Side-chain changes in a minibinder designed against dephospho-CoA kinase

The target was dephospho-CoA kinase, the enzyme that catalyses the last step of coenzyme A biosynthesis. The site was a largely helical surface with adjoining loops.

Target sequence: MIKVGLTGNFGMGKSTVAEIFRSLGAYVINTDKIVEELLNEASVIEEIKRLFGQEVISDGKLNKKYIAQIIFDNPLMRIYLENILHPKVFEKIDEIIKKIPERGEPKIVVIEAPVIFERGYQNRFDIIITVWTPEEIAIQRLQKKGISKQEAIKRLKAQFPIEMKKSKSDYIIDNSGSVEKTKAQVEELFQKLTALEHRYAGN

Starting binder, 73 residues in three helices: QSLSDDERRRMKRMADKTVEELKAELDDDELREVLEQAKERLEDKRKNHGDDENGELIAFLEFAIEFLEEALS

Structure prediction before any mutation:
Amino acid sequence: MIKVGLTGNFGMGKSTVAEIFRSLGAYVINTDKIVEELLNEASVIEEIKRLFGQEVISDGKLNKKYIAQIIFDNPLMRIYLENILHPKVFEKIDEIIKKIPERGEPKIVVIEAPVIFERGYQNRFDIIITVWTPEEIAIQRLQKKGISKQEAIKRLKAQFPIEMKKSKSDYIIDNSGSVEKTKAQVEELFQKLTALEHRYAGN
Amino acid sequence: QSLSDDERRRMKRMADKTVEELKAELDDDELREVLEQAKERLEDKRKNHGDDENGELIAFLEFAIEFLEEALS
Repeated sequence: MIKVGLTGNFGMGKSTVAEIFRSLGAYVINTDKIVEELLNEASVIEEIKRLFGQEVISDGKLNKKYIAQIIFDNPLMRIYLENILHPKVFEKIDEIIKKIPERGEPKIVVIEAPVIFERGYQNRFDIIITVWTPEEIAIQRLQKKGISKQEAIKRLKAQFPIEMKKSKSDYIIDNSGSVEKTKAQVEELFQKLTALEHRYAGN
Repeated sequence: QSLSDDERRRMKRMADKTVEELKAELDDDELREVLEQAKERLEDKRKNHGDDENGELIAFLEFAIEFLEEALS
């Protein structure tokens, strides 16, 4: 089994690449979906309430918009929230992986994880892939989705530079062109990962 | 009710971890801004809330402020 950390900056197409991996037979885990599920668990809601105060509760549920406002302007509270959630996210990932059948084809597990570098999670993965698009193209794509240029730039500035992520990743997927060109790169990389997994599993 | 010794130790460990991660991400000027935000939040929580349900947050903020002040000294 090979655990792949799939990352990239805002608007650069990480989800597109993840779906191509899924179509090729990879097991794809979306950490944002895991976080969404965790935020609905009563024990997690109570922990967040104790640590952020009652104002984060609206109608018996977490007020996600209010939490986003708190953490956007407050790095202390953002990292604190992440320190509550991320151990639980990795526990859920491990539970999902344990359910993958032991027998059969080589197992490539792709974990969509946006903050691998920002939070120093490199050691959690066997392989790290960065999905990259030129910043100006990413902004144009986000604007077509209704995100202002100012908001896109602000979110990108909050992330580590994409060039640093490219230099520290095992592989890069260039998502600046057509979906077909992106797919061809992912197909080639998937074959490399499958061959690598056979060498480890062949012991 | 006041925090147990175990709960207080947990908040201290969380504050230590959180401040170390901030130091890796932020420069000293940014850390000074975070320190002032933490002091304001602590004052607000002490003034506007009753005991019990904010004990963990108050302890976390107290330890985080201590660690931030150490980092900036």

All structures and effects on binding described here came from computational prediction, and none was measured in the laboratory. Each candidate was made from, and compared with, the best design up to that point, called the parent. Changes always refer to binder residues.

(1) R10→Y + M11→W + L57→F placed aromatics on helices 1 and 3. Binder R10 had lain near the like charge of target R50, M11 had grazed target Y80, and L57 had rested against target L51 and M77. Introduced into this binder, the set was a large predicted setback for binding. No reliable pose emerged, so crowding by the rings was only a possible cause.

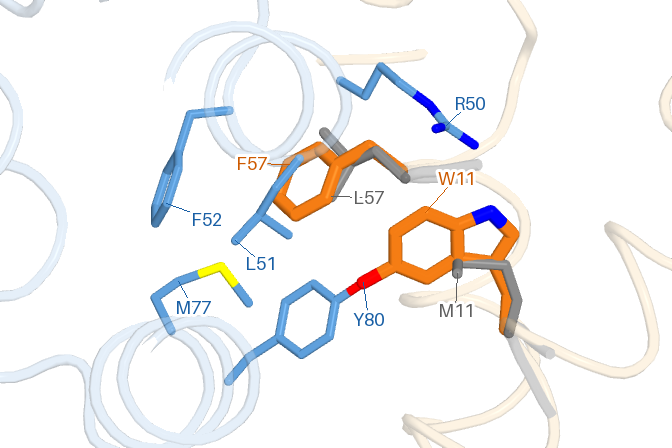
L57→F and M11→W near target L51, M77 and Y80, with old side chains gray, new ones orange and target residues blue. Throughout, dashed lines are the polar contacts of just the one model drawn; the text follows the consensus of the predictions, so the two can differ.

(2) H49→I + E56→Q + L61→I altered a loop and helix 3. Binder E56 had formed a salt bridge with target R50, while H49 and L61 had only brushed target E55 and L76, respectively. Against the target, these changes made for a far worse binder in the prediction. The complex could not be modelled with confidence. Losing the charge that offset target R50 may have contributed, but was not tested alone.

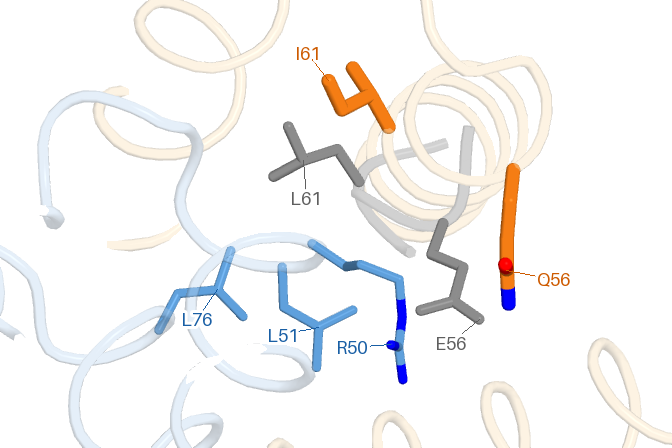
E56→Q and L61→I, overlaid on the parent's pose, with target R50, L51 and L76.

(3) R41→G + F60→W + A64→F involved three packing positions. Binder R41 had touched target M77, F60 had covered target L76 and Y80, and A64 had also met that leucine. For this variant, the interface was predicted to bind far worse. No dependable pose was found. Glycine could have destabilised helix 2, or the larger rings could have lacked room around target L76.

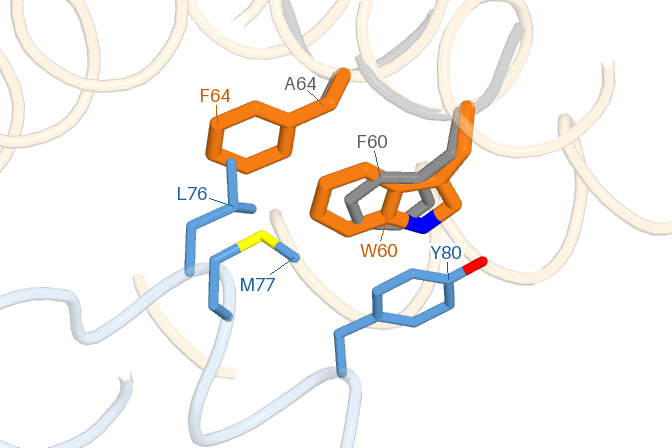
F60→W and A64→F, overlaid on the parent's pose, with target L76, M77 and Y80.

(4) T18→V + L26→Y + F60→I spanned the interface. Binder T18 had touched target L76 and I79 and hydrogen-bonded to target N83, L26 had met target P75, and F60 had covered target L76 and Y80. Introducing these changes kept the predicted affinity about level, and the parent was retained. V18 contacted target I79 and Y80, Y26 added a hydrogen bond to target R78, and I60 met target L51 and Y80, with a backbone hydrogen bond to the latter. These gains may have offset several lost contacts with target N83.

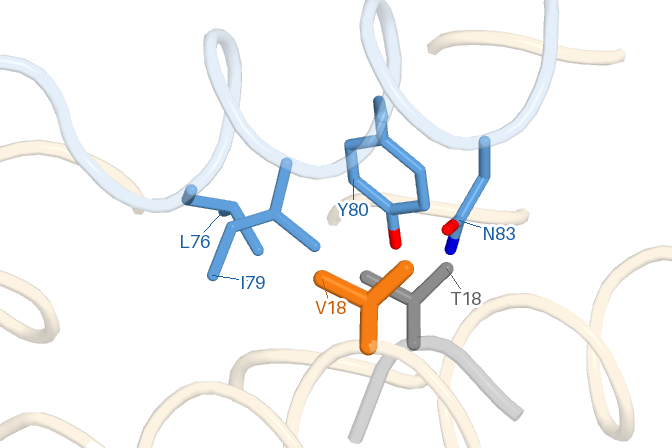
T18→V with target L76, I79, Y80 and N83.

(5) L57→W enlarged a helix 3 residue lying against target L51 and M77. The change appeared to impair modelled binding severely. Tryptophan touched the same residues, so the contacts did not explain the loss. Its rigid indole may have fitted poorly in a space suited to leucine.

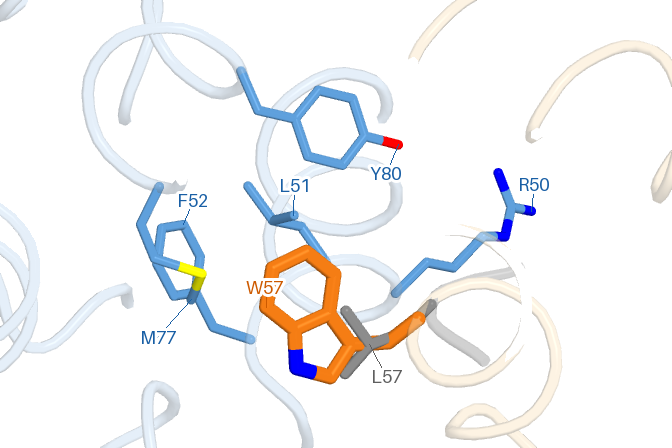
L57→W with target L51, F52, M77 and Y80.

(6) R41→M replaced the helix 2 arginine that leaned on target M77. Introduced into this binder, it was a predicted improvement for binding, and the candidate became the parent. M41 kept that contact, while binder L57 shifted from target L51 to target F52. Methionine probably suited the nonpolar neighbour because it offered a long, flexible chain without a charge to bury.

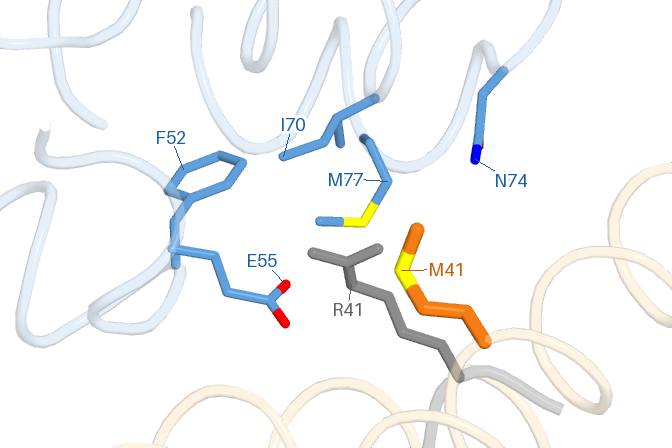
R41→M with target F52, I70, N74 and M77.

(7) K17→R + E21→K + H49→R added positive charge. Binder K17 had touched target N83, and H49 had no stable partner. Binder E21 had engaged target I79, N83 and R119 through packing, a hydrogen bond and a salt bridge, respectively. Against the target, the set made for a much worse predicted binder. K21 retained only target I79, and neither new arginine made a lasting contact. Repulsion between K21 and target R119 was a plausible contributor.

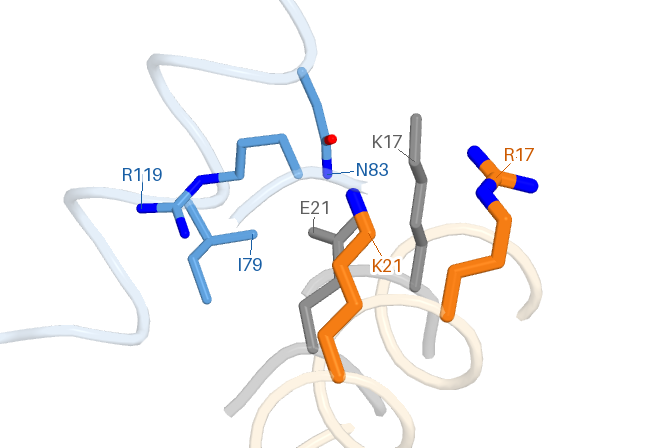
E21→K and K17→R with target I79, N83 and R119.

(8) K17→R + E53→I + F60→Y changed the residues that had contacted target N83, target Q54, and target L76 and Y80, respectively. For this variant, the computed interface bound far worse. Y60 kept its packing and hydrogen-bonded to the backbone of target L76, but R17 had no stable partner, I53 scarcely reached target R50, and binder T18 lost its hydrogen bond to target N83. K17→R was shared with candidate 7, which made it suspect without proving it responsible.

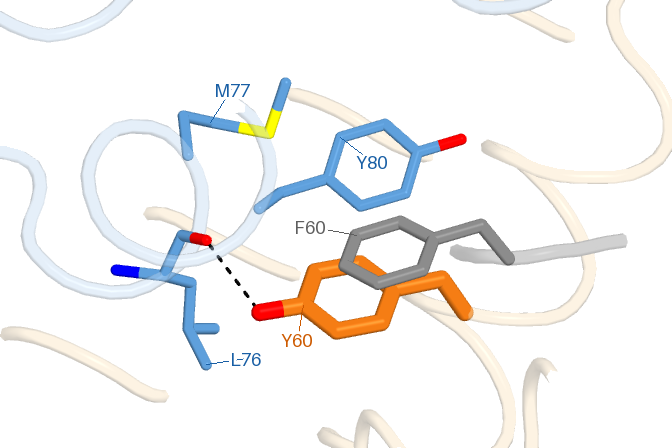
F60→Y with target L76, M77 and Y80.

(9) R10→E + V34→S + E56→H changed one residue per helix. Binder R10 had faced the positive charge of target R50, V34 had touched target P75, and E56 had lain against target R50 and L51, forming a salt bridge with the arginine. Introducing the set raised the predicted affinity, and this candidate became the parent, with M41 carried along. E10 now paired with target R50, H56 hydrogen-bonded to it and preserved the packing, and S34 hardly reached target P75. Turning repulsion into attraction may have helped, although no single change could be credited.

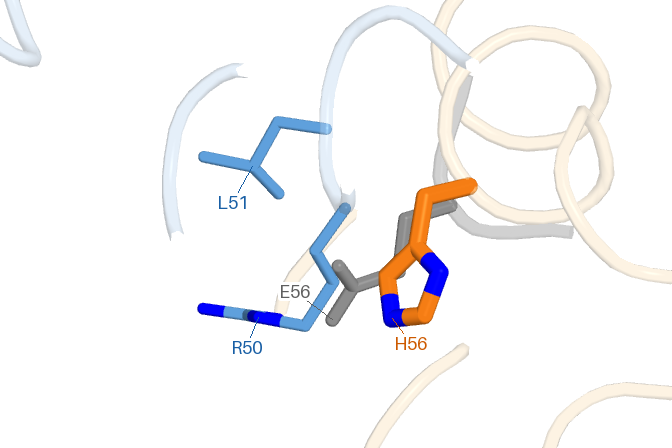
E56→H with target R50 and L51.

(10) E25→S + Q37→D + A64→S introduced short polar side chains. Binder E25 had formed a salt bridge with target R78, Q37 had hydrogen-bonded to the backbone of target D73 and touched target N74, and A64 had met target L76. The set appeared to have no real effect on predicted binding and was not kept. S25 contacted target F160, D37 largely withdrew, and S64 stayed on target L76. New packing of binder M14 and L57 on target L51 and M77 may have compensated.

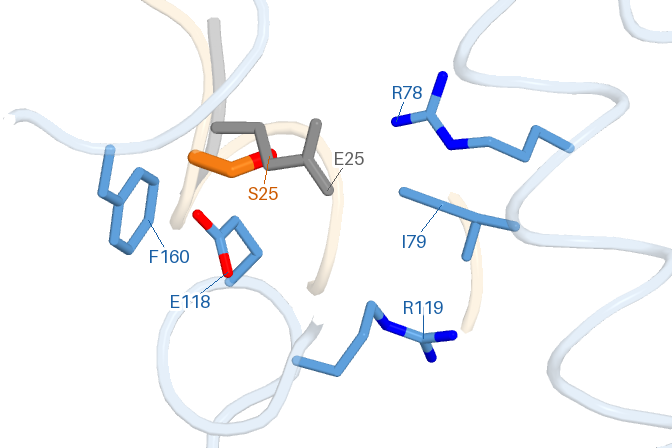
E25→S with target R78, I79, R119 and F160.

(11) F60→P replaced the helix 3 ring that covered target L76 and Y80. Introduced into this binder, it was a major setback for modelled binding. Proline only skimmed target L51 and Y80, the pose moved, and the salt bridges from binder E10 and K45 to target R50 and E55 disappeared. The change probably both removed nonpolar surface and distorted the helix, since proline lacks a backbone amide hydrogen.

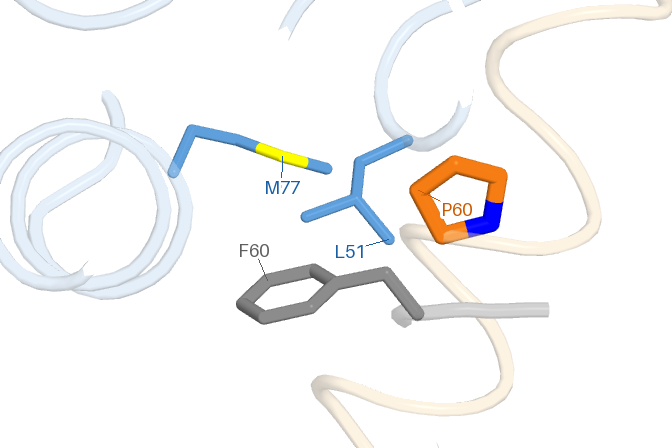
F60→P, with the parent overlaid on the new pose, near target L51 and M77.

(12) N54→H altered a helix 3 residue in marginal contact with target F52, G53 and Q54. Against the target, it made for an essentially unchanged binder in the prediction, and the parent stood. H54 lay against target E55 and hydrogen-bonded to it. That bond may have gained little over the bonds to water it replaced.

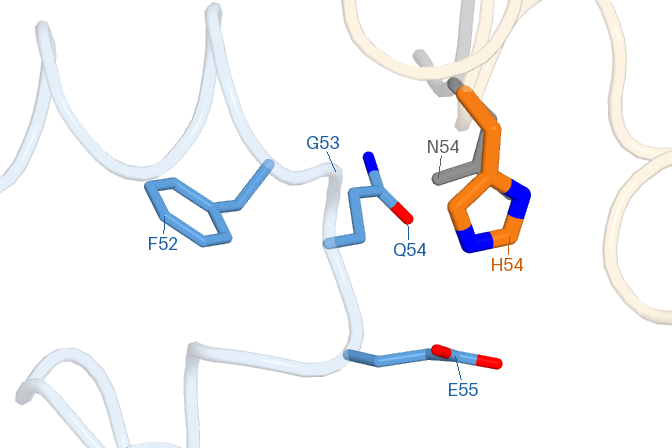
N54→H with target F52, G53, Q54 and E55.

(13) L22→M exchanged a helix 1 leucine nestled against target P75, L76 and I79. For this variant, the modelled interface bound much as before, and the change was not adopted. M22 lost target P75 but held the other two, suggesting that a similarly sized nonpolar chain was sufficient.

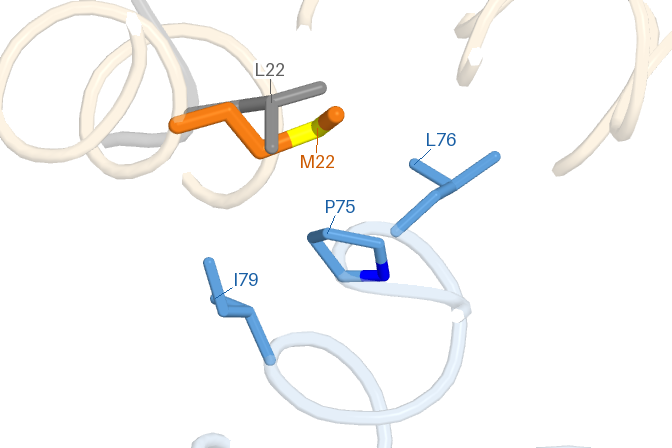
L22→M with target P75, L76 and I79.

(14) E10→Y + E21→H + L68→I replaced two acids and a leucine that had no stable target contact. Binder E10 had paired with target R50, and E21 with target R119 while also engaging target I79 and N83. Introducing the set left the expected affinity about the same, and the parent remained. Y10 rested on target L51, H21 on target I79 and R119, and I68 grazed target L76. Binder E25 took over the salt bridge to target R119, which, with the new packing, may have covered the losses.

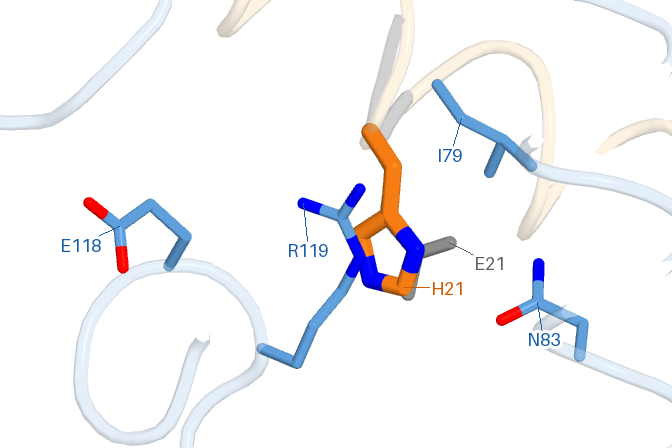
E21→H, with the parent overlaid on the new pose, near target I79, N83 and R119.

(15) T18→F replaced the threonine that touched target L76, I79 and Y80 and hydrogen-bonded to target N83. It appeared to impair predicted binding. F18 contacted target I79, Y80 and N83 without that bond. Binder K17 and E21 lost their interactions with target N83, and A64 left target L76. Because valine had been tolerated in candidate 4, bulk seemed a likelier cause than the missing hydroxyl.

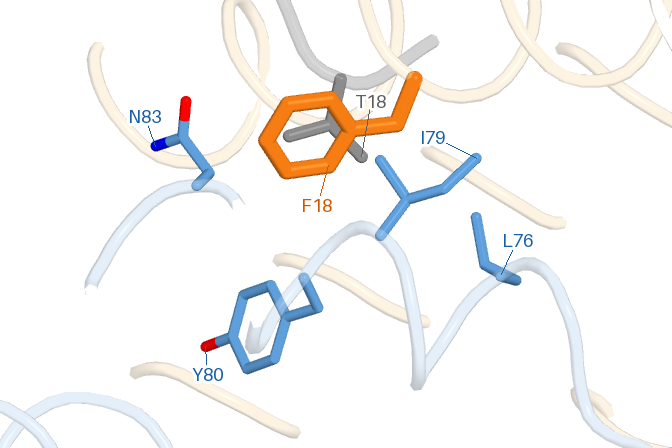
T18→F with target L76, I79, Y80 and N83.

(16) E25→F replaced the helix 1 glutamate paired with target R78. Introduced into this binder, it was a neutral change for computed binding and was not retained. F25 settled against target I79 and F160, apparently trading a salt bridge for nonpolar contact of similar worth.

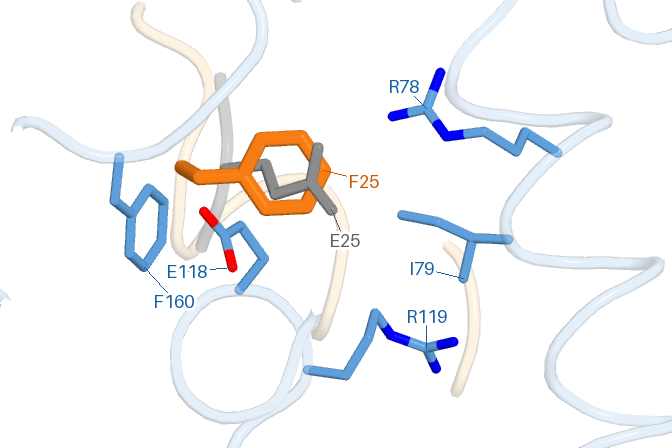
E25→F with target R78, I79, R119 and F160.

The best design was candidate 9, which carried R10→E + V34→S + R41→M + E56→H. Its interface was modelled with confidence, and it was predicted to bind far better than the starting binder.

Final sequence: QSLSDDERREMKRMADKTVEELKAELDDDELRESLEQAKEMLEDKRKNHGDDENGHLIAFLEFAIEFLEEALS

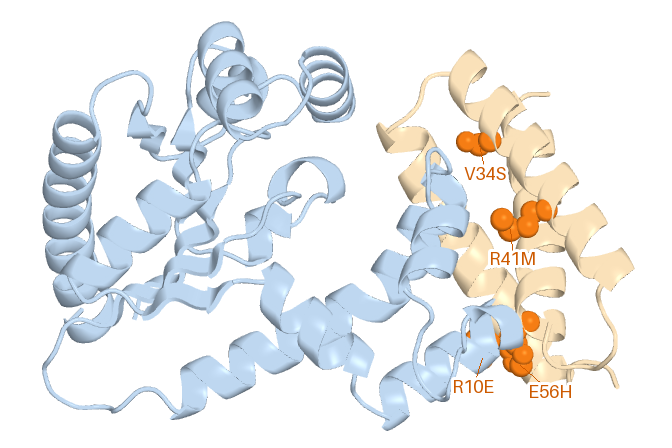
The final complex, with the target pale blue, the binder pale orange and side chains differing from the start as orange spheres.

Overall, the predictions favoured nonpolar coverage of target P75, L76, M77, I79 and Y80, supplied by binder M14, T18, L22, L26, M41, F60 and A64, with L57 beside target F52. Methionine in place of arginine at binder position 41 was the only gain traced to a single change. Position 18 suited a small branched side chain, position 22 leucine or methionine, position 57 leucine, and position 64 a small residue. Position 60 suited phenylalanine, with isoleucine tolerated in combination.

Around this core, the favoured design met target R50 with binder E10 and H56, target N83 and R119 with E21, and target E55 with K45. The salt bridges at binder positions 10, 21 and 25 could nevertheless be exchanged for packing without evident cost. The predictions disfavoured tryptophan at 57, phenylalanine at 18 and proline at 60. Less certainly, because these came only in combinations, they argued against arginine at 17, lysine at 21, glycine at 41, and larger aromatic side chains at 60 and 64.